Scientist: Our target is a peptidase S9 prolyl oligopeptidase catalytic domain-containing protein from Faecalibacterium sp. An77, and the starting binder is a nanobody. Residues are numbered sequentially along each chain as shown.
Target: MRLRARRKVAKEIFIRDIFLSWYAKGINFRIDNIEKLIEWLKRETEGYDEIVTIGNSAGGYMAVICGCALHAKRIFSICGQFSLSHHNGHTATNPLLVKYGKEKFYENYRMIQKNTQIPVYYIYSHGVDHDCEQASYVEPLDNVRTIAVDSARHGKTLNPFDFPVLFSMEQEQLEGLFNAFAGRVVTADAVSIRIKGKIWLKKNKIMSKVVKIKTKFLYR
Starting binder: QVQLQESGGGLVQPGGSLRLSCSASGSIYRILRMGWYRQALGKQRELVANIYNRGIANYIDSVKGRFTISRDNAKNMVYLQMNSLKPEDTAVYFCNARALTDPDDPDPYDYWGQGTQVTVSS

Structure prediction before any mutation:
Amino acid sequence: MRLRARRKVAKEIFIRDIFLSWYAKGINFRIDNIEKLIEWLKRETEGYDEIVTIGNSAGGYMAVICGCALHAKRIFSICGQFSLSHHNGHTATNPLLVKYGKEKFYENYRMIQKNTQIPVYYIYSHGVDHDCEQASYVEPLDNVRTIAVDSARHGKTLNPFDFPVLFSMEQEQLEGLFNAFAGRVVTADAVSIRIKGKIWLKKNKIMSKVVKIKTKFLYR
Amino acid sequence: QVQLQESGGGLVQPGGSLRLSCSASGSIYRILRMGWYRQALGKQRELVANIYNRGIANYIDSVKGRFTISRDNAKNMVYLQMNSLKPEDTAVYFCNARALTDPDDPDPYDYWGQGTQVTVSS
């Protein structure tokens, strides 16, 4: 008797903002704008069951754009931006964004409003005023869930070993986790304890083709 | 245009309490943050407390434990409960809102009330 194991292939696509332009200049000299990047990602993700986008800071900004454009199952953003408008605290004080002040940036909070079927899981540093302002663009929205972490460092939120577990959770587990911490400031350790004590990954779990989009700015 | 109207200031003895209220009205799409600032005679305006959409509040050290900021998002109201008042709390208190007035304009701006006098004196 011949046993055949059936496997579903997970694909991970890593997108770097090498021009430090919040992806406005794309990712290389051939894919040199966001529209070309989205078209390329549509081709690279064809034939997969589910798309998940994940990013930190500028990568979180792009995770929303890509997630909405590709009809992602869910979006994760860690200290990512929802607006790069000229007068918000993040943009007005960022020397790299002042350099690109003529660029037209995407209005991520409006994209989230237009895509209410896509849950957005946002984790941010409550001790960073600019991260709190970014969160305030989207926290009233029904499809956004937030965890405010007691951290004074942009991009420093959860314990790093918790992120692989978090990004692999089922929808119901994510809702339970984020709801448990809604409306309060929590420590990375409190979140870690909840993840370890209540929720874990199944051993044999490749039930869908998942595409993850990650950036080099994770945990900055 | 966003209009802010303060109320609740007045004269109070040391150790007393006051509750300030502020309403926001006008062309409002989304209020990102509300807060209270104060300006004593001959000094610069300083933050006292602010509060974002989720009700997570920030305070300067000199008022922690004595002042409480709260927000009613449905009414676009912000409140400052001031307890254990001291003479050094004497100032004009200004309501502040940082808001988006148009869904097509993502630039936030700060709006200010006219101020309400708080005087702590025996």
How does the starting design sit?

Colleague: All three binding loops touch the target. In CDR1, Tyr29 hydrogen-bonds to target Gln113, while Arg30 and Leu32 rest against target Tyr137. In CDR2, Tyr52 reaches target Asp129, Cys132 and Glu133, Asn53 and Arg54 meet the stretch from Ser136 to Pro140, and Ile56 lies against His126 and Val185. In CDR3, Arg98 forms a salt bridge with target Glu133, Asp104 forms one with target Arg110, and the loop from Pro106 to Tyr109 covers the target around Ser85 and His87. Everything we discuss, structures and outcomes alike, is computed by a structure prediction model rather than measured, and real binding may differ.

Scientist: The first design is Y29E + I56R + P106L. What happens?

Colleague: It is predicted to bind much worse than the starting design, which stays the running best. Glu29 loses the hydrogen bond to target Gln113. Arg56 still touches His126 and adds Gly127 and Cys132. Leu106 leaves Ser85, Glu107 and Tyr109 for Gln113 and Leu141. The whole binder shifts, and Asn53 loses its hydrogen bond to the backbone of target Ser136. With three mutations together, the blame can't be assigned.

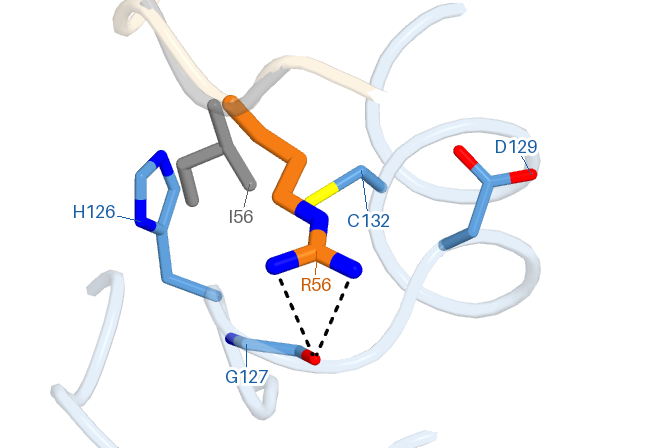
Close-up of I56R with the old binder laid onto the new pose: the old side chain is gray, the new one orange, and target residues His126, Gly127, Asp129 and Cys132 are blue. Only one of the repeated predictions is pictured each time, with dashes for its possible hydrogen bonds; the discussion ignores those that don't recur across predictions.

Scientist: Next, Y52N alone, in CDR2.

Colleague: Predicted binding is far weaker, so the starting design remains the running best. Tyr52 had hydrogen-bonded to target Asp129 and lain against Cys132 and Glu133, whereas the model can't place Asn52 with any certainty. A likely reason is that asparagine is small and polar, with little hydrophobic surface to offer here.

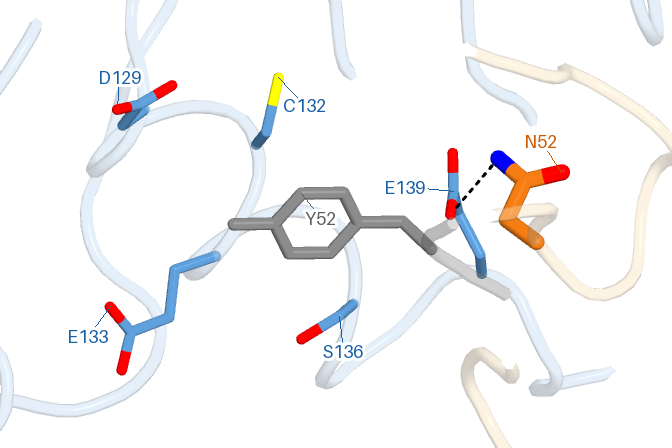
Close-up of Y52N, with target residues Asp129, Cys132, Glu133, Ser136 and Glu139.

Scientist: And Y29S + I56L + Y109E?

Colleague: This one is also predicted to bind much more weakly, and the running best doesn't change. Ser29 and Glu109 have no lasting contact with the target, so the links from Tyr29 to Gln113 and from Tyr109 to His87 are gone. Leu56 does hold on to His126 and gains Cys132. The pose moves again, and Arg98 drops its contacts with target His87 and its packing against Glu133. The mutations can't be separated.

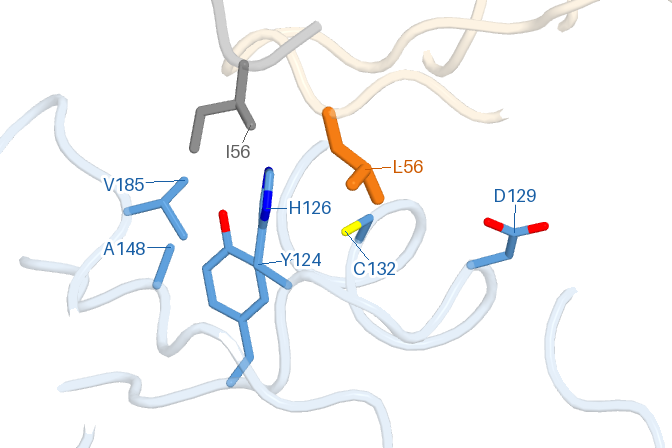
Close-up of I56L, with target residues Tyr124, His126, Asp129, Cys132, Ala148 and Val185.

Scientist: Now N53H + R54S + L100I, two mutations in CDR2 and one in CDR3.

Colleague: This design is predicted to bind better and becomes the running best. His53 stays against target Pro140 but gives up the hydrogen bond to the backbone of Ser136. Ser54 loses arginine's salt bridge with target Glu139, yet still touches that residue and hydrogen-bonds to it through its own backbone. Ile100 keeps leucine's place against Tyr137. Nearby, Ile56 picks up Gly183 and Arg184, while Tyr52 swaps its hydrogen bond to Asp129 for contact with Ser136. The contacts don't clearly explain the gain, and the three mutations share the credit.

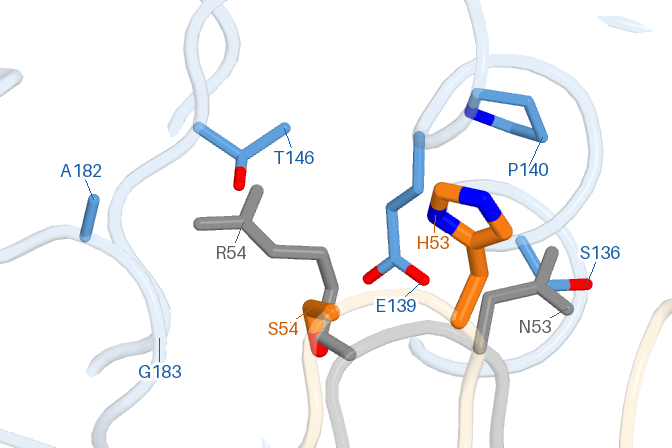
Close-up of R54S and N53H, with target residues Ser136, Glu139, Pro140, Thr146, Ala182 and Gly183.

Scientist: With those three in place, what does Y52H do?

Colleague: It is predicted to bind far worse, so the triple mutant is still the running best. Tyr52 now lies against target Cys132 and Ser136, and His52 has no reliable position there. Histidine is smaller and more polar than tyrosine, which may suit this patch poorly, much as with asparagine.

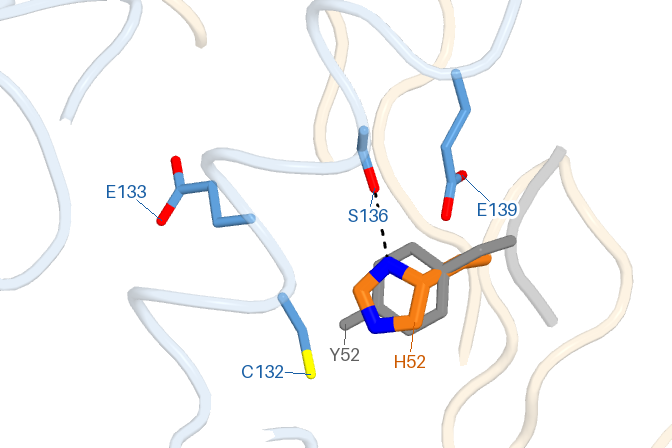
Close-up of Y52H, with target residues Cys132, Glu133, Ser136 and Glu139.

Scientist: R30M trades a charged side chain in CDR1 for a hydrophobic one. Does that matter?

Colleague: Predicted binding is about the same, and the mutation is not carried forward. Arg30 touches target Tyr109 and hydrogen-bonds to the backbone of Tyr137. Met30 loses that hydrogen bond but lies against both tyrosines. Hydrophobic contact probably makes up for the lost polar one.

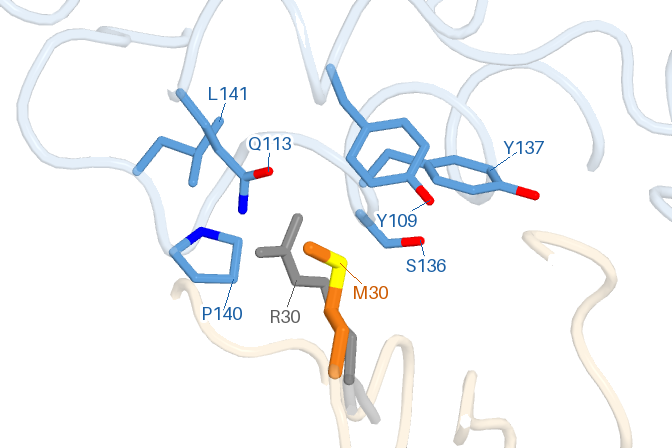
Close-up of R30M, with target residues Tyr109, Gln113, Ser136, Tyr137, Pro140 and Leu141.

Scientist: Then L32G + D104Q + Y109A.

Colleague: That combination is predicted to bind much more weakly, leaving the running best in place. Before the change, Leu32 sits against target Ser136 and Tyr137, Asp104 pairs with Arg110, and Tyr109 covers His87. None of the three replacements is placed with confidence. Each removes either bulk or charge, but the design can't show which loss counts most.

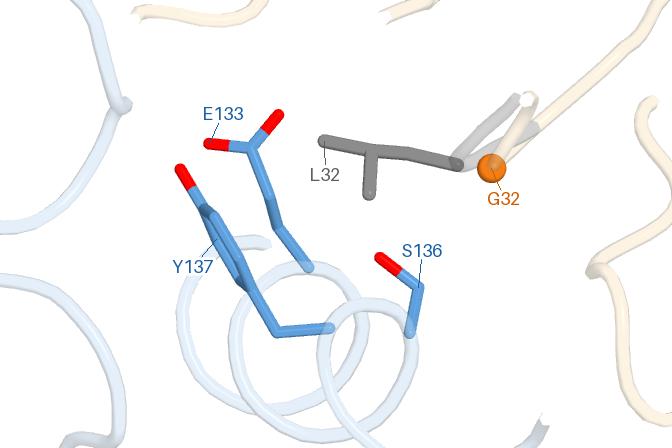
Close-up of L32G, the variant laid onto the earlier design's pose, with target residues Glu133, Ser136 and Tyr137.

Scientist: What about Y52F + D104N + P108V? Phenylalanine at least keeps the ring.

Colleague: Even so, the design is predicted to bind far worse, and the running best stands. The model is unsure of all three new side chains. Asn104 lacks the charge that pairs with target Arg110, and Val108 replaces a proline that rests on His87. Phe52 may or may not be at fault, since it is never tested alone.

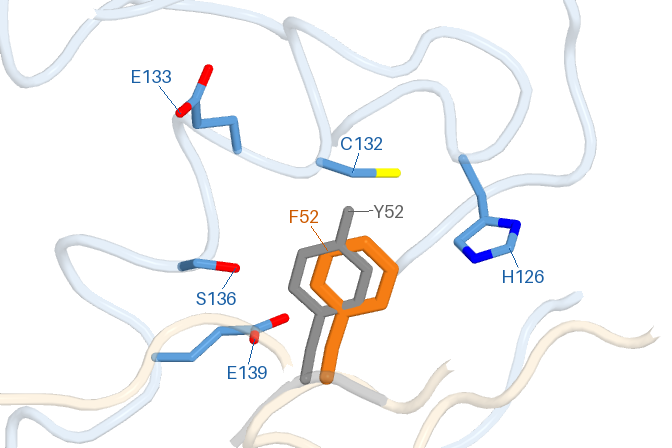
Close-up of Y52F, with target residues His126, Cys132, Glu133, Ser136 and Glu139.

Scientist: R98K keeps the positive charge in CDR3. How does it fare?

Colleague: Much worse, by prediction, so Arg98 stays in the running best. The surprise is that Lys98 keeps every contact listed for arginine: the salt bridge with target Glu133, the packing against it, and the hydrogen bond to the backbone of His87. Some contacts elsewhere disappear, including Asn58 to His126 and Asp107 to the backbone of His86. The contacts don't really account for so large a drop.

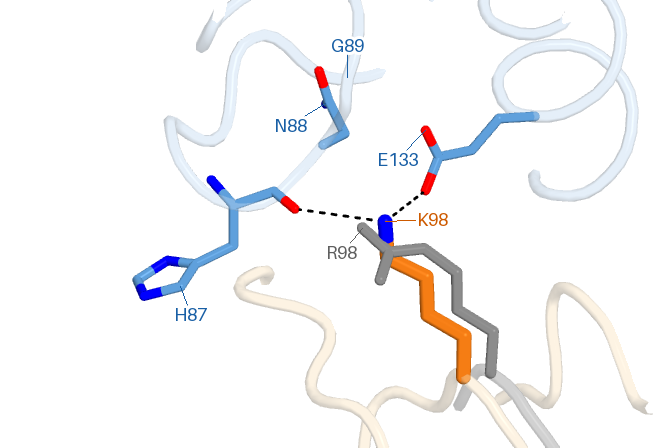
Close-up of R98K, with target residues His87, Asn88, Gly89 and Glu133.

Scientist: And R98N, at the same position?

Colleague: It, too, is predicted to bind much worse, and the running best is unchanged. Asn98 has no dependable position. Being uncharged, it can't form arginine's salt bridge with target Glu133, which is a plausible reason for the loss.

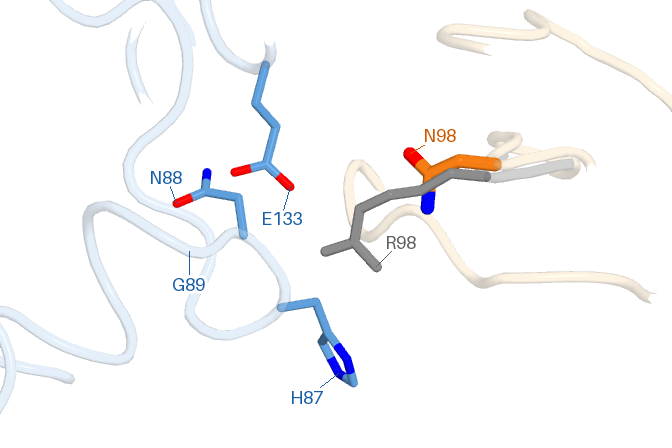
Close-up of R98N, with target residues His87, Asn88, Gly89 and Glu133.

Scientist: Back to position 52, with Y52L.

Colleague: Here predicted binding is stronger, and Y52L joins the running best. Leu52 lies against target Ser136 and Glu139 instead of Cys132 and Ser136. Around it, binder Arg33 gains a salt bridge with target Asp129 and touches Glu133, though Tyr29 loses its hydrogen bond to Gln113 and Ile56 leaves His126 and Val185. Leucine is hydrophobic where asparagine and histidine are polar, which may be why it is tolerated.

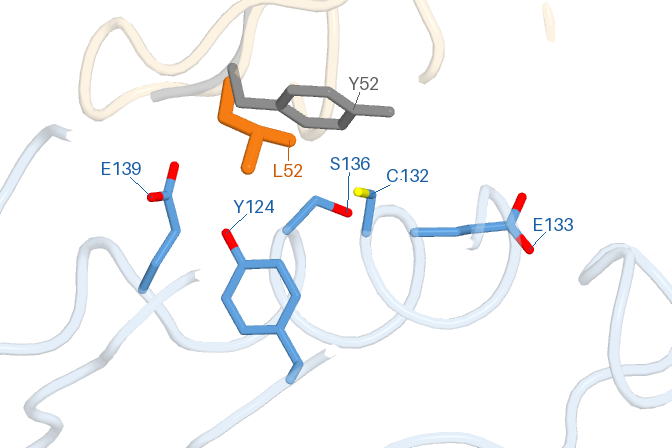
Close-up of Y52L, with target residues Tyr124, Cys132, Glu133, Ser136 and Glu139.

Scientist: L32I is a subtle one: same atoms, different branching.

Colleague: Subtle on paper, but it is predicted to bind far worse, so Leu32 remains in the running best. Leu32 rests on target Ser136 and Tyr137, and the model can't settle Ile32 there. Shape may matter at this spot, since size and polarity barely change.

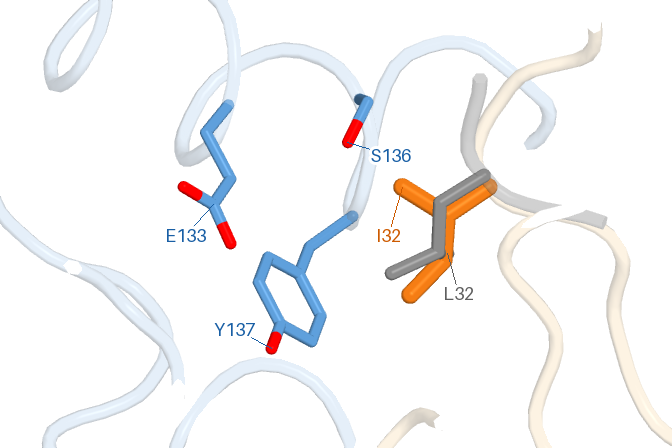
Close-up of L32I, with target residues Glu133, Ser136 and Tyr137.

Scientist: Suppose R30M is tried again, now that Leu52 is present.

Colleague: This time it is predicted to bind more tightly, and it becomes part of the running best. Arg30 has only its hydrogen bond to the backbone of target Tyr137, and Met30 replaces that with contact against Tyr109. Tyr29 regains its hydrogen bond to Gln113, and the backbone of Pro106 bonds to Tyr109. A hydrophobic side chain probably suits the tyrosine, but the benefit evidently depends on the rest of the binder.

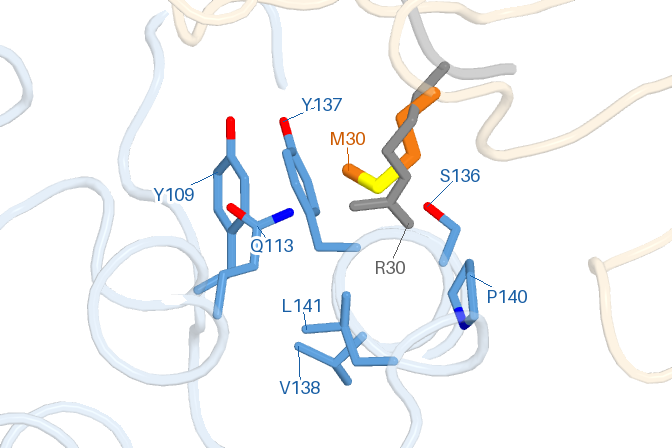
Close-up of R30M, with target residues Tyr109, Gln113, Ser136, Tyr137, Val138, Pro140 and Leu141.

Scientist: And D107Y, in CDR3?

Colleague: It is predicted to bind much worse, and Asp107 stays. Asp107 hydrogen-bonds to target Ser85 and sits against His87, while Tyr107 turns to His86 and Glu107. Met30 and Leu32 gain contact with Pro140, but the Tyr29 bond to Gln113 and the Arg33 salt bridge with Asp129 are lost. The likely cause is that a bulky aromatic can't stand in for a small, charged side chain here.

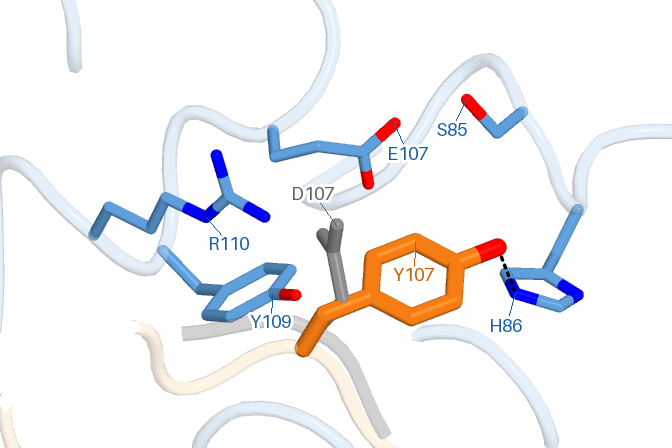
Close-up of D107Y, the old binder laid onto the new pose, with target residues Ser85, His86, Glu107, Tyr109 and Arg110.

Scientist: Which design comes out on top overall?

Colleague: The starting nanobody with R30M + Y52L + N53H + R54S + L100I, which is predicted to bind far better than the original.
Final binder: QVQLQESGGGLVQPGGSLRLSCSASGSIYMILRMGWYRQALGKQRELVANILHSGIANYIDSVKGRFTISRDNAKNMVYLQMNSLKPEDTAVYFCNARAITDPDDPDPYDYWGQGTQVTVSS

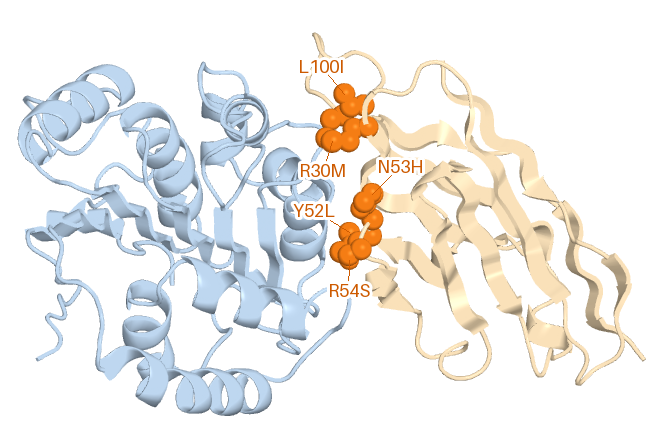
The whole final complex, with the target pale blue, the binder pale orange, and the side chains that differ from the start shown as orange spheres.

Scientist: So what does this target want from a binder?

Colleague: The predictions favor a few firm rules. Keep arginine at 98, facing target Glu133 and His87, because even lysine is predicted to cost a great deal. Keep leucine at 32, against Ser136 and Tyr137, and avoid even isoleucine. Keep the small, acidic aspartate at 107, beside Ser85 and His87, rather than a bulky aromatic.

At 52, leucine is favored beside Ser136 and Glu139, and the polar asparagine and histidine are best avoided. Phenylalanine is unresolved. At 30, methionine ranges from neutral to helpful near Tyr109, depending on its surroundings.

Histidine at 53, serine at 54 and isoleucine at 100 are favored as a set, with no way to rank them. Positions 29, 56, 104, 106, 108 and 109 change only in groups that fare badly, so the cautious choice is to leave them alone: Tyr29 for Gln113, Asp104 for Arg110, and the Pro106 to Tyr109 stretch around His87. Each deserves a test by itself before anyone calls it essential.